A binder to this site on a DUF2493 domain-containing protein from Eubacteriales had to deal with a chemically mixed surface. Nonpolar side chains from a helix and the neighboring strands lay among acidic residues, basic residues and backbone polar groups, and any polar group that a binder buries needs a partner to replace the water it loses.

Target sequence: MQKKRREKAVKLAIVGSRTMGEEFYELLEKNVPNGVTTILSGGAKGADSLARRVAQERKIPLEEILPNYKIFGKMAPIVRNREIVQKADLVLCLWDGASPGTRNVIALCMELNKPFQLLEPEL

Starting nanobody sequence: QVQLQESGGGLVQPGGSLRLSCAASGSIGSLRAFGWYRQAPGKQRELVAAILNRGRTLYADSVKGRFTISRDNAKNTVYLQMNSLKPEDTAVYYCTAYDGGGRAYYWGQGTQVTVSS

Predicted structure:
């Protein structure tokens, strides 16, 4: 009884296209693995709003990582996406197949050897 | 446990073309993506192109319009067609595969591409 292992910290990044509305919530939610202790997101619309809802309904802390335009100018979204991918243990991508931001995150996952799962719903 | 074998590298003049191949074998059923990376001397490795399980593609800005990644599912082989080659494309090119089931990346041993007059 005395030697209980601490619950492992598992950070899930949820990223995706701005075009992903509430109709895709159920698809996203059913693919969130058990044992996630923090959700990371970019704080934007679409898939990021769905991430916020997952965090609320599952009672998982949410960390939003916003672009810092003051410091990084037009590179801010790219710097922010790298930070998200670096912090995550797993990246769950909800992609419309076209959005360049989500394409960039997938490329970063491959560059950094970060595990990811790609969801490409029908539109 | 995935093995990747690259081929097709070599020496080519500026403006020329090469086609790289990467054959995958082993436990390949849960592979979700293939990629090509390159590393020039003294530089960090960079993603050049990737192809995802449903055929969607990713390209670095520096190679868009010149390089094409493609996949032959029957042969479990990924290709990089490199056209309009420039001296700055000189690097060792590595094939990689992402196993979604095991959440693991596998890497080939690399093939040299040299673009020089």
């Amino acid at each position: 009884m005395q030697k209980k292992r601490r619950e492992k910290a598992v950070k899930l990044a949820i990223v995706g296209s701005r075009t992903m509305g509430e109709e895709f919530y159920e698809l996203l939610e059913k693919n969130v693995p058990n044992g996630v202790t923090t959700i990371l997101s970019g704080g934007a619309k679409g898939a990021d709003s769905l991430a916020r809802r997952v965090a609320q309904e599952r009672k998982i802390p949410l960390e939003e990582i916003l672009p810092n335009y003051k410091i990084f100018g037009k590179m801010a979204p790219i710097v922010r996406n790298r930070e998200i991918v670096q912090k995550a243990d797993l990246v769950l991508c909800l992609w419309d197949g076209a959005s360049p931001g989500t394409r960039n995150v997938i490329a970063l996952c491959m560059e950094l050897n970060k595990p990811f799962q790609l969801l490409e719903p029908e539109l | 446990q995935v093995q990747l074998q690259e081929s097709g590298g070599g020496l080519v003049q500026p403006g020329g073309s090469l086609r790289l191949s990467c054959a995958a074998s082993g436990s390949i059923g849960s592979l979700r993506a293939f990629g090509w990376y390159r590393q020039a001397p003294g530089k960090q490795r960079e993603l050049v192109a990737a192809i995802l399980n449903r055929g969607r593609t990713l390209y670095a800005d520096s190679v868009k319009g010149r390089f094409t990644i493609s996949r032959d599912n029957a042969k479990n082989t990924v290709y990089l067609q490199m056209n309009s080659l420039k001296p700055e494309d000189t690097a060792v090119y590595y094939c990689t595969a992402y196993d979604g089931g095991g959440r693991a990346y596998y890497w080939g041993q690399g093939t040299q591409v040299t673009v020089s007059s």

Residues were numbered sequentially along each chain, without an antibody numbering scheme. All structures and outcomes came from computational prediction, and none was confirmed by experiment. Each design carried one nanobody mutation and was compared with the baseline, the best design up to that point.

The first design, Y98H in CDR3, had much lower predicted affinity than the starting nanobody. Tyr98 had rested against target Pro115 and Phe116 and hydrogen-bonded to the Phe116 backbone. The histidine variant could not be placed reliably, so any role for its smaller, more polar ring remained an inference.

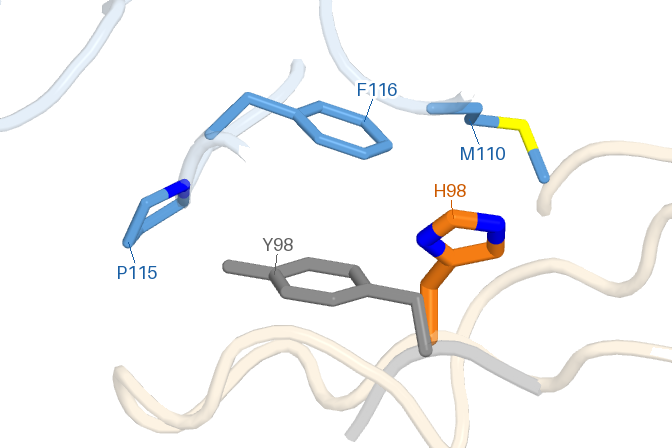
Y98H overlaid on the earlier pose near target Met110, Pro115 and Phe116, with the old side chain in gray, the new one in orange and target residues in blue. In every panel, a dashed line is a polar contact in that particular model; the discussion ignores those that don't recur across predictions.

A33S, in CDR1, was predicted to be strongly deleterious. The methyl group of Ala33 had touched target Met110, and the serine variant yielded no dependable binding mode. A hydroxyl may have been costly to bury beside the nonpolar methionine.

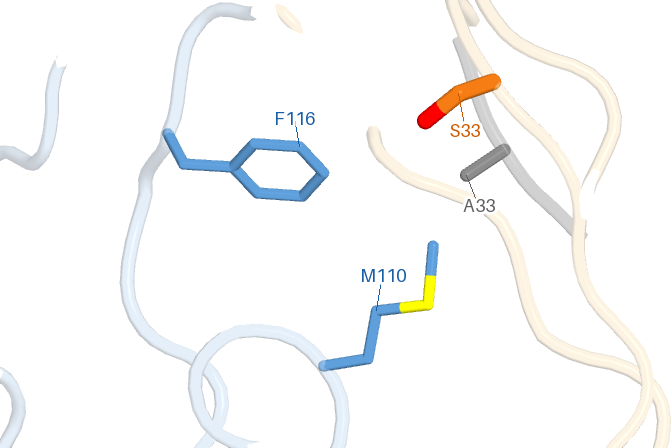
A33S with target Met110 and Phe116.

With A50P in CDR2, the modelled interaction became far weaker. Ala50 also contacted target Met110, and the position of the mutant on the target was uncertain. Proline lacks an amide hydrogen and restricts the backbone, so it could have distorted the strand supporting this contact.

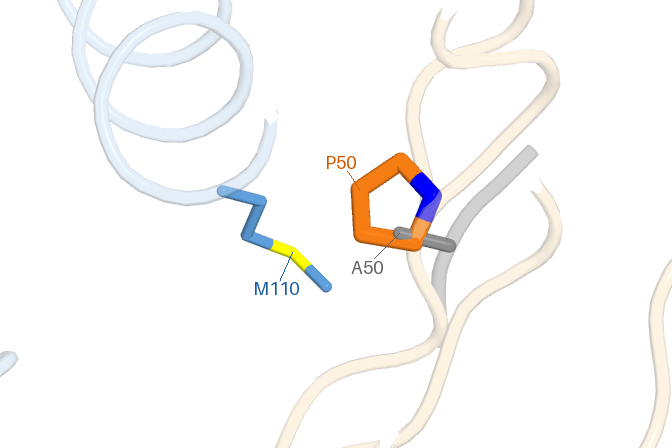
A50P overlaid on the earlier pose beside target Met110.

G35L was computed to be highly unfavorable. Gly35, at the end of CDR1, had only grazed target Met110, and no convincing complex emerged with leucine. The glycine probably left room that the methionine or nearby nanobody side chains needed.

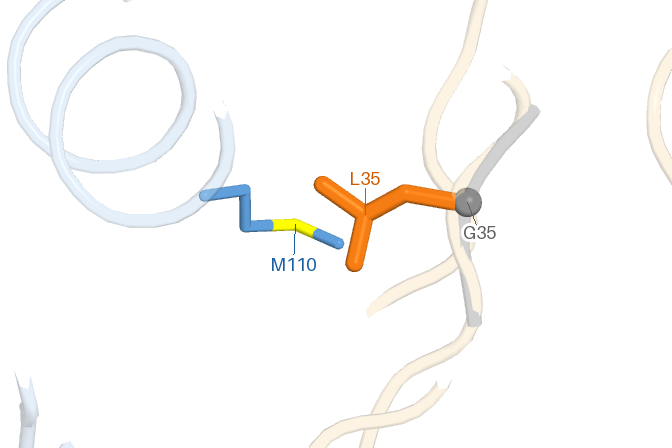
G35L overlaid on the earlier pose beside target Met110.

Predicted affinity was much higher with R32L in CDR1. Arg32 had made no consistent contact with the target, whereas Leu32 settled against target Phe116 and Leu118. Elsewhere, nanobody Arg54 gained a salt bridge to target Glu122. The likeliest explanation was that a branched hydrocarbon suited this nonpolar patch better than a charged side chain did. This design became the baseline.

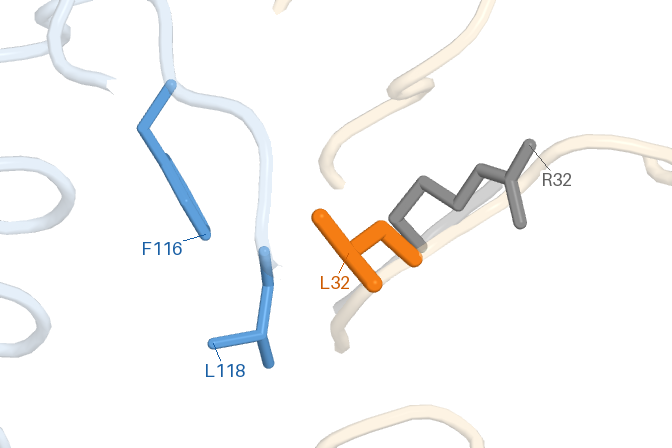
R32L with target Phe116 and Leu118.

Y98H, repeated on the Leu32 background, was predicted to be neutral. His98 retained the contacts with target Pro115 and Phe116, including the backbone hydrogen bond. Nanobody Leu32 and Gly100 gained contacts with target Gln117, while nanobody Leu47 and Leu52 lost theirs with target Ala107 and Trp95, respectively. These shifts may have offset one another, and the baseline kept its tyrosine.

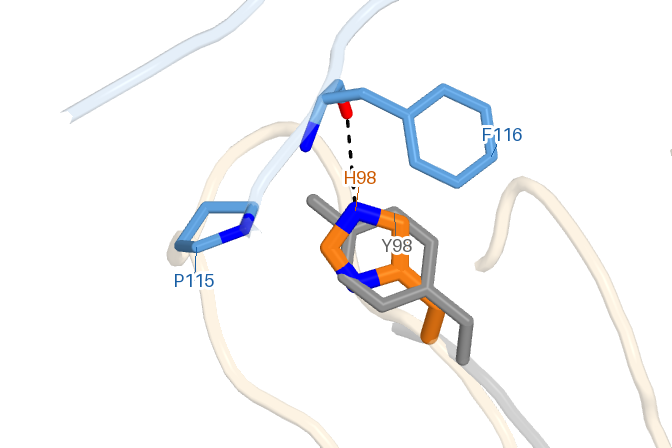
Y98H with target Pro115 and Phe116.

By the model, the R56G design was far less likely to bind. Arg56 in CDR2 had lain along target Trp95 and Gly97 and formed a salt bridge with target Glu120. Glycine could provide neither the surface nor the charge, and the variant had no well-defined orientation on the target.

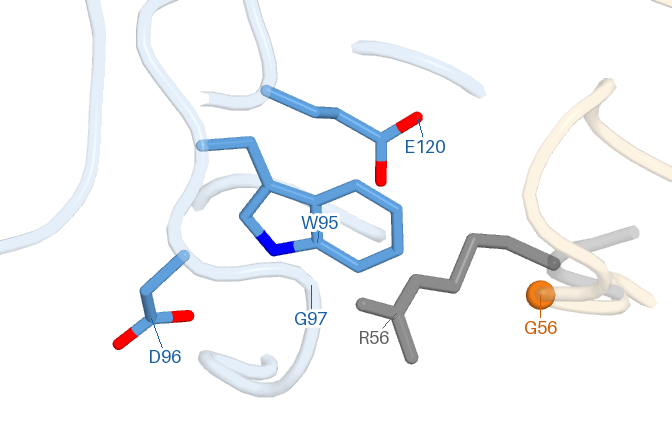
R56G with target Trp95, Asp96, Gly97 and Glu120.

R54N, also in CDR2, weakened the modelled interaction sharply. Arg54 had leaned on target Glu120, hydrogen-bonded to its backbone and paired with target Glu122. Asn54 made only a hydrogen bond to Glu120, and nanobody Leu52 lost contact with target Trp95. A short, neutral amide appeared to be a poor match for this acidic loop.

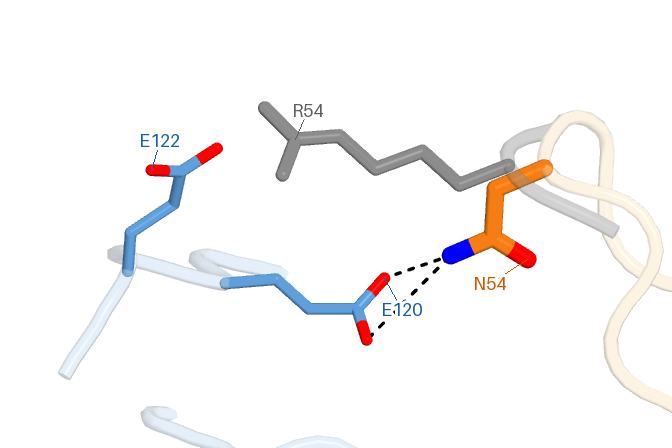
R54N with target Glu120 and Glu122.

R103L in CDR3 was predicted to be beneficial. The nanobody's Arg103 had touched target Leu90 and Pro115, and Leu103 kept only the Leu90 contact. Framework Arg45 gained a hydrogen bond to target Asn113, while nanobody Leu52 moved out of contact with target Trp95. Leucine plausibly covered Leu90 without the cost of partly burying a charge, although the new hydrogen bond may also have contributed. The baseline now carried R32L/R103L.

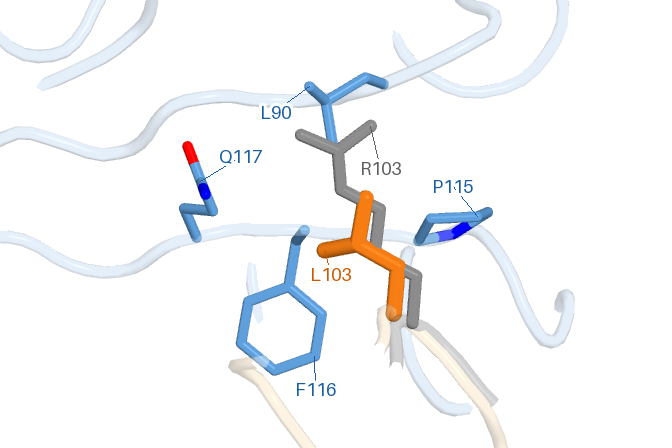
R103L with target Leu90, Pro115, Phe116 and Gln117.

Y98A lowered predicted affinity greatly. Alanine still touched target Phe116, but the Pro115 contact and the hydrogen bond to the Phe116 backbone were gone. Much of the value of this position therefore seemed to lie in the ring and its polar group.

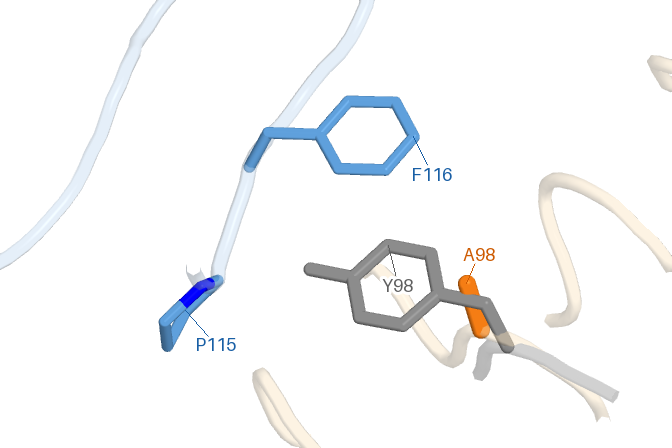
Y98A with target Pro115 and Phe116.

On the R32L/R103L baseline, Y98H was computed to be unfavorable. His98 again preserved the tyrosine's contacts with target Pro115 and Phe116, and nanobody Leu103 additionally reached Pro115, so the contacts did not explain the decline. Histidine was thus an unreliable substitute whose predicted effect depended on the background.

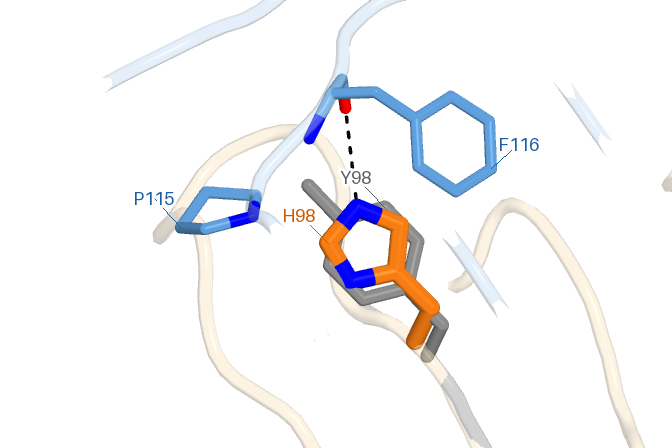
Y98H with target Pro115 and Phe116.

F34Y in CDR1 left predicted affinity essentially unchanged. Both aromatic residues had only marginal contact with target Met110, which suggested that the added hydroxyl lay away from the interface. Phe34 was retained.

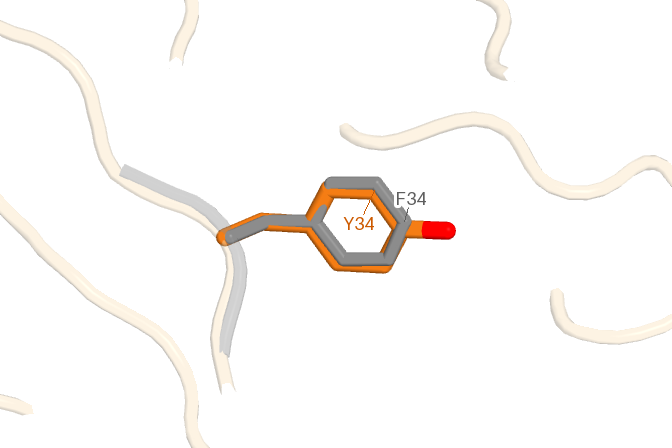
F34Y, with no target residue close enough to be drawn.

The CDR3 mutation G102R was predicted to be neutral. Neither glycine nor arginine engaged the target consistently, although the neighboring Leu103 gained a contact with target Pro115. The added charge apparently found no partner, and the mutation was not carried forward.

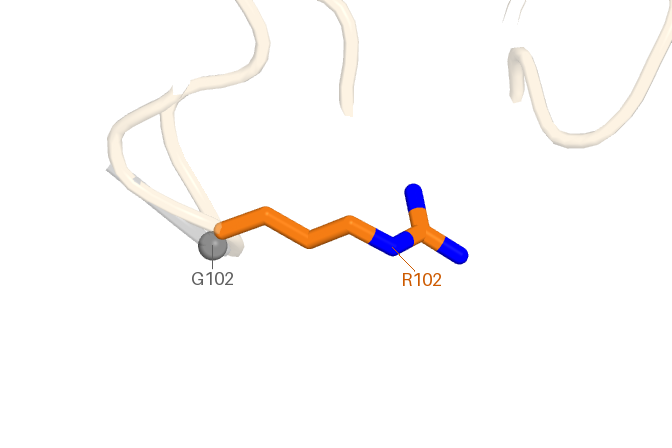
G102R, with no target residue near enough to be shown.

The modelled interaction grew weaker with G100N in CDR3. Asn100 made fuller contact with target Gln117 than glycine had, but the hydrogen bond from nanobody Arg45 to target Asn113 disappeared. The side chain may have shifted the binder or restricted a loop conformation that glycine allowed.

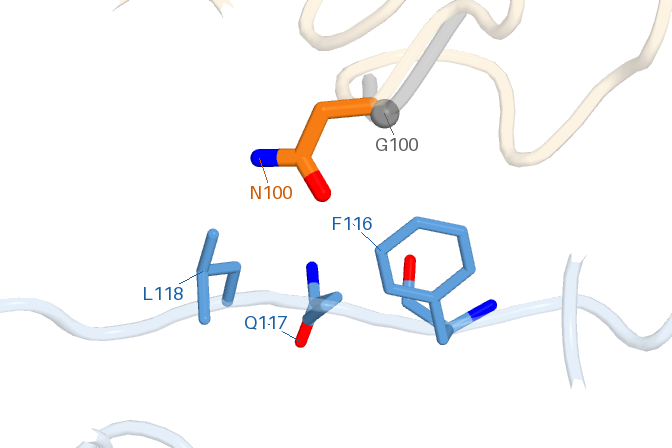
G100N with target Phe116, Gln117 and Leu118.

I28T in CDR1 had no appreciable effect on predicted affinity. Neither residue made lasting contact with the target, consistent with a position outside the binding surface. The baseline kept Ile28.

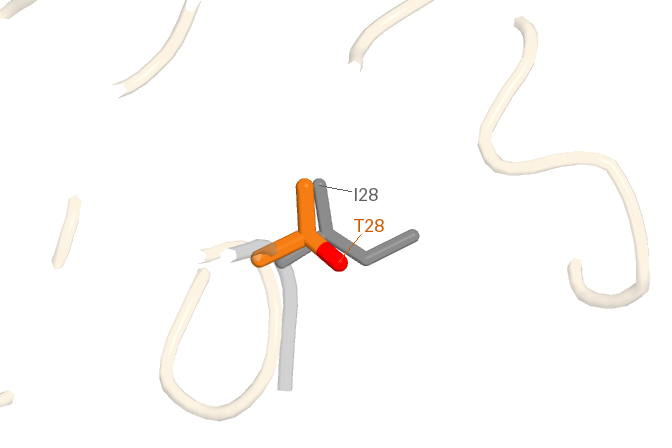
I28T, with no target residue within drawing distance.

Y98L was predicted to be severely deleterious. The model could not settle on a complex once the tyrosine that met target Pro115 and Phe116 was replaced. Leucine offered neither a flat ring nor a side-chain hydrogen-bond donor, and together with the alanine result this suggested that hydrocarbon alone was insufficient here.

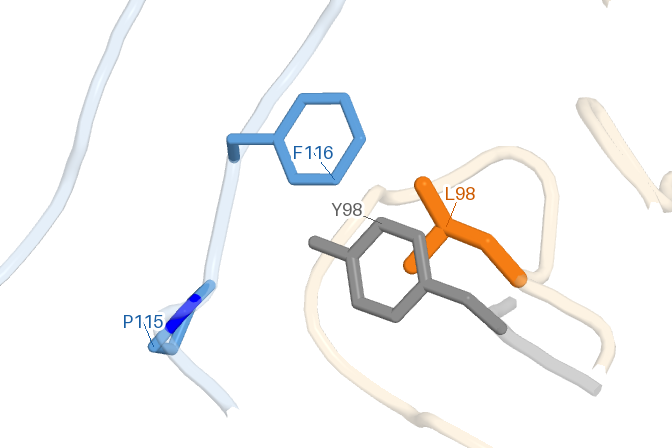
Y98L with target Pro115 and Phe116.

For L52Y in CDR2, predicted affinity was far lower. Tyr52 maintained the leucine's contact with target Ile106 and extended to target Leu118. However, nanobody Leu32 lost its own contact with Leu118, and the hydrogen bond from nanobody Arg45 to target Asn113 broke. The larger ring seemed to compete for space that Leu32 already used well.

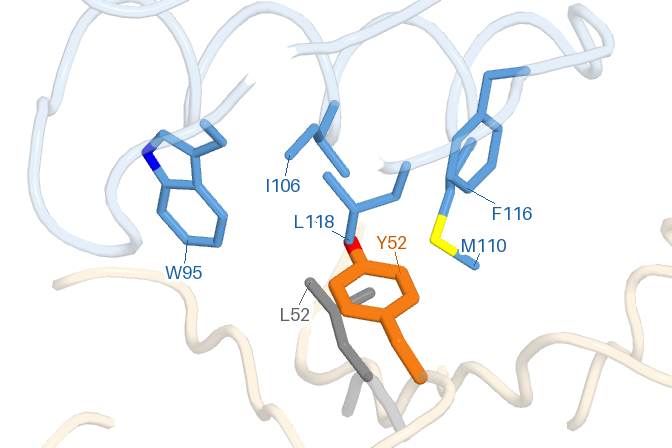
L52Y with target Trp95, Ile106, Met110, Phe116 and Leu118.

R54K made little difference to the modelled interaction. Like arginine in this baseline, lysine lay against target Glu120 and hydrogen-bonded to its backbone. Set beside the asparagine result, this pointed to length and positive charge as the useful features, with no specific need for a guanidinium group. Arg54 stayed in the baseline.

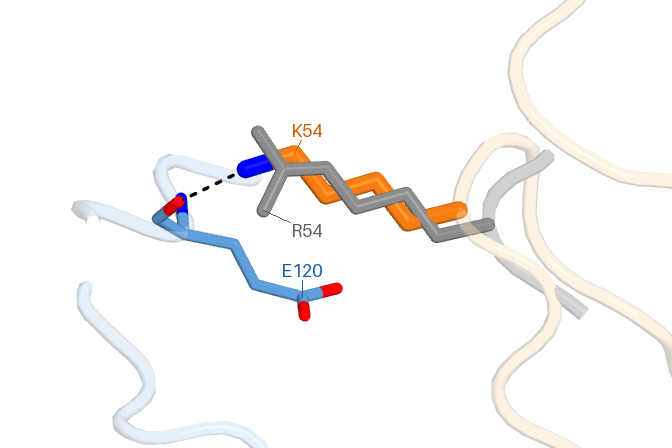
R54K with target Glu120.

L58E in CDR2 was computed to be strongly unfavorable. Leu58 had covered target Arg103, Ile106 and Ala107. Glu58 formed a salt bridge with that arginine and still touched Ala107, but lost Ile106. Nanobody Tyr37 also lost its packing with target Met110, and nanobody Arg45 and Arg54 lost their hydrogen bonds to target Asn113 and Glu120, respectively. The ion pair apparently could not repay the lost nonpolar contact and the wider disturbance.

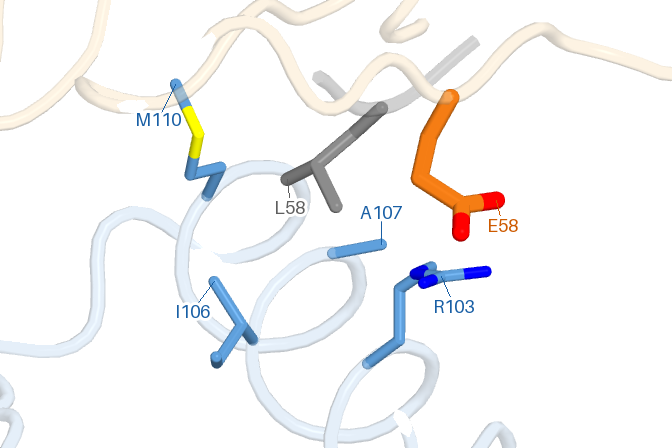
L58E with target Arg103, Ile106, Ala107 and Met110.

The best design overall was R32L/R103L, which had a confidently modelled interface and much higher predicted affinity than the starting nanobody.

Final nanobody sequence: QVQLQESGGGLVQPGGSLRLSCAASGSIGSLLAFGWYRQAPGKQRELVAAILNRGRTLYADSVKGRFTISRDNAKNTVYLQMNSLKPEDTAVYYCTAYDGGGLAYYWGQGTQVTVSS

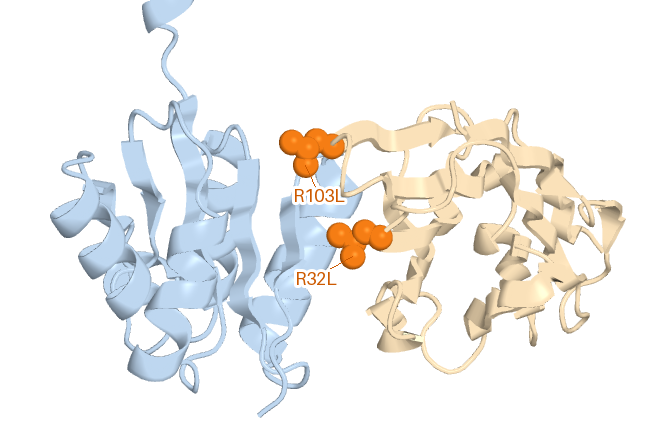
The final complex, with the target in pale blue, the nanobody in pale orange and the side chains changed by R32L/R103L as orange spheres.

The predictions favored a closely fitted nonpolar center. Target Met110 was surrounded by small residues at nanobody positions 33, 35 and 50, together with Tyr37 and Tyr105. The tyrosines also hydrogen-bonded to the target backbone, although neither was varied. Leucine was preferred at nanobody position 32 against target Phe116 and Leu118, at 52 and 58 against the helix bearing target Ile106, and at 103 against target Leu90. Position 98 was served most consistently by tyrosine, which combined ring contact with a hydrogen bond to the target Phe116 backbone. Near target Glu120, the predictions favored long cationic side chains: arginine at 56, and arginine or lysine at 54.

The changes to avoid, by the same predictions, were a hydroxyl, proline or extra bulk at the small positions around Met110, a large ring at 52, an acid at 58, asparagine at 100, and truncation of the basic residues at 54 and 56. The substitutions tried at 28, 34 and 102 offered no predicted gain. A new contact helped little when it displaced existing ones, and both computed improvements came from replacing an arginine with leucine beside nonpolar target surface.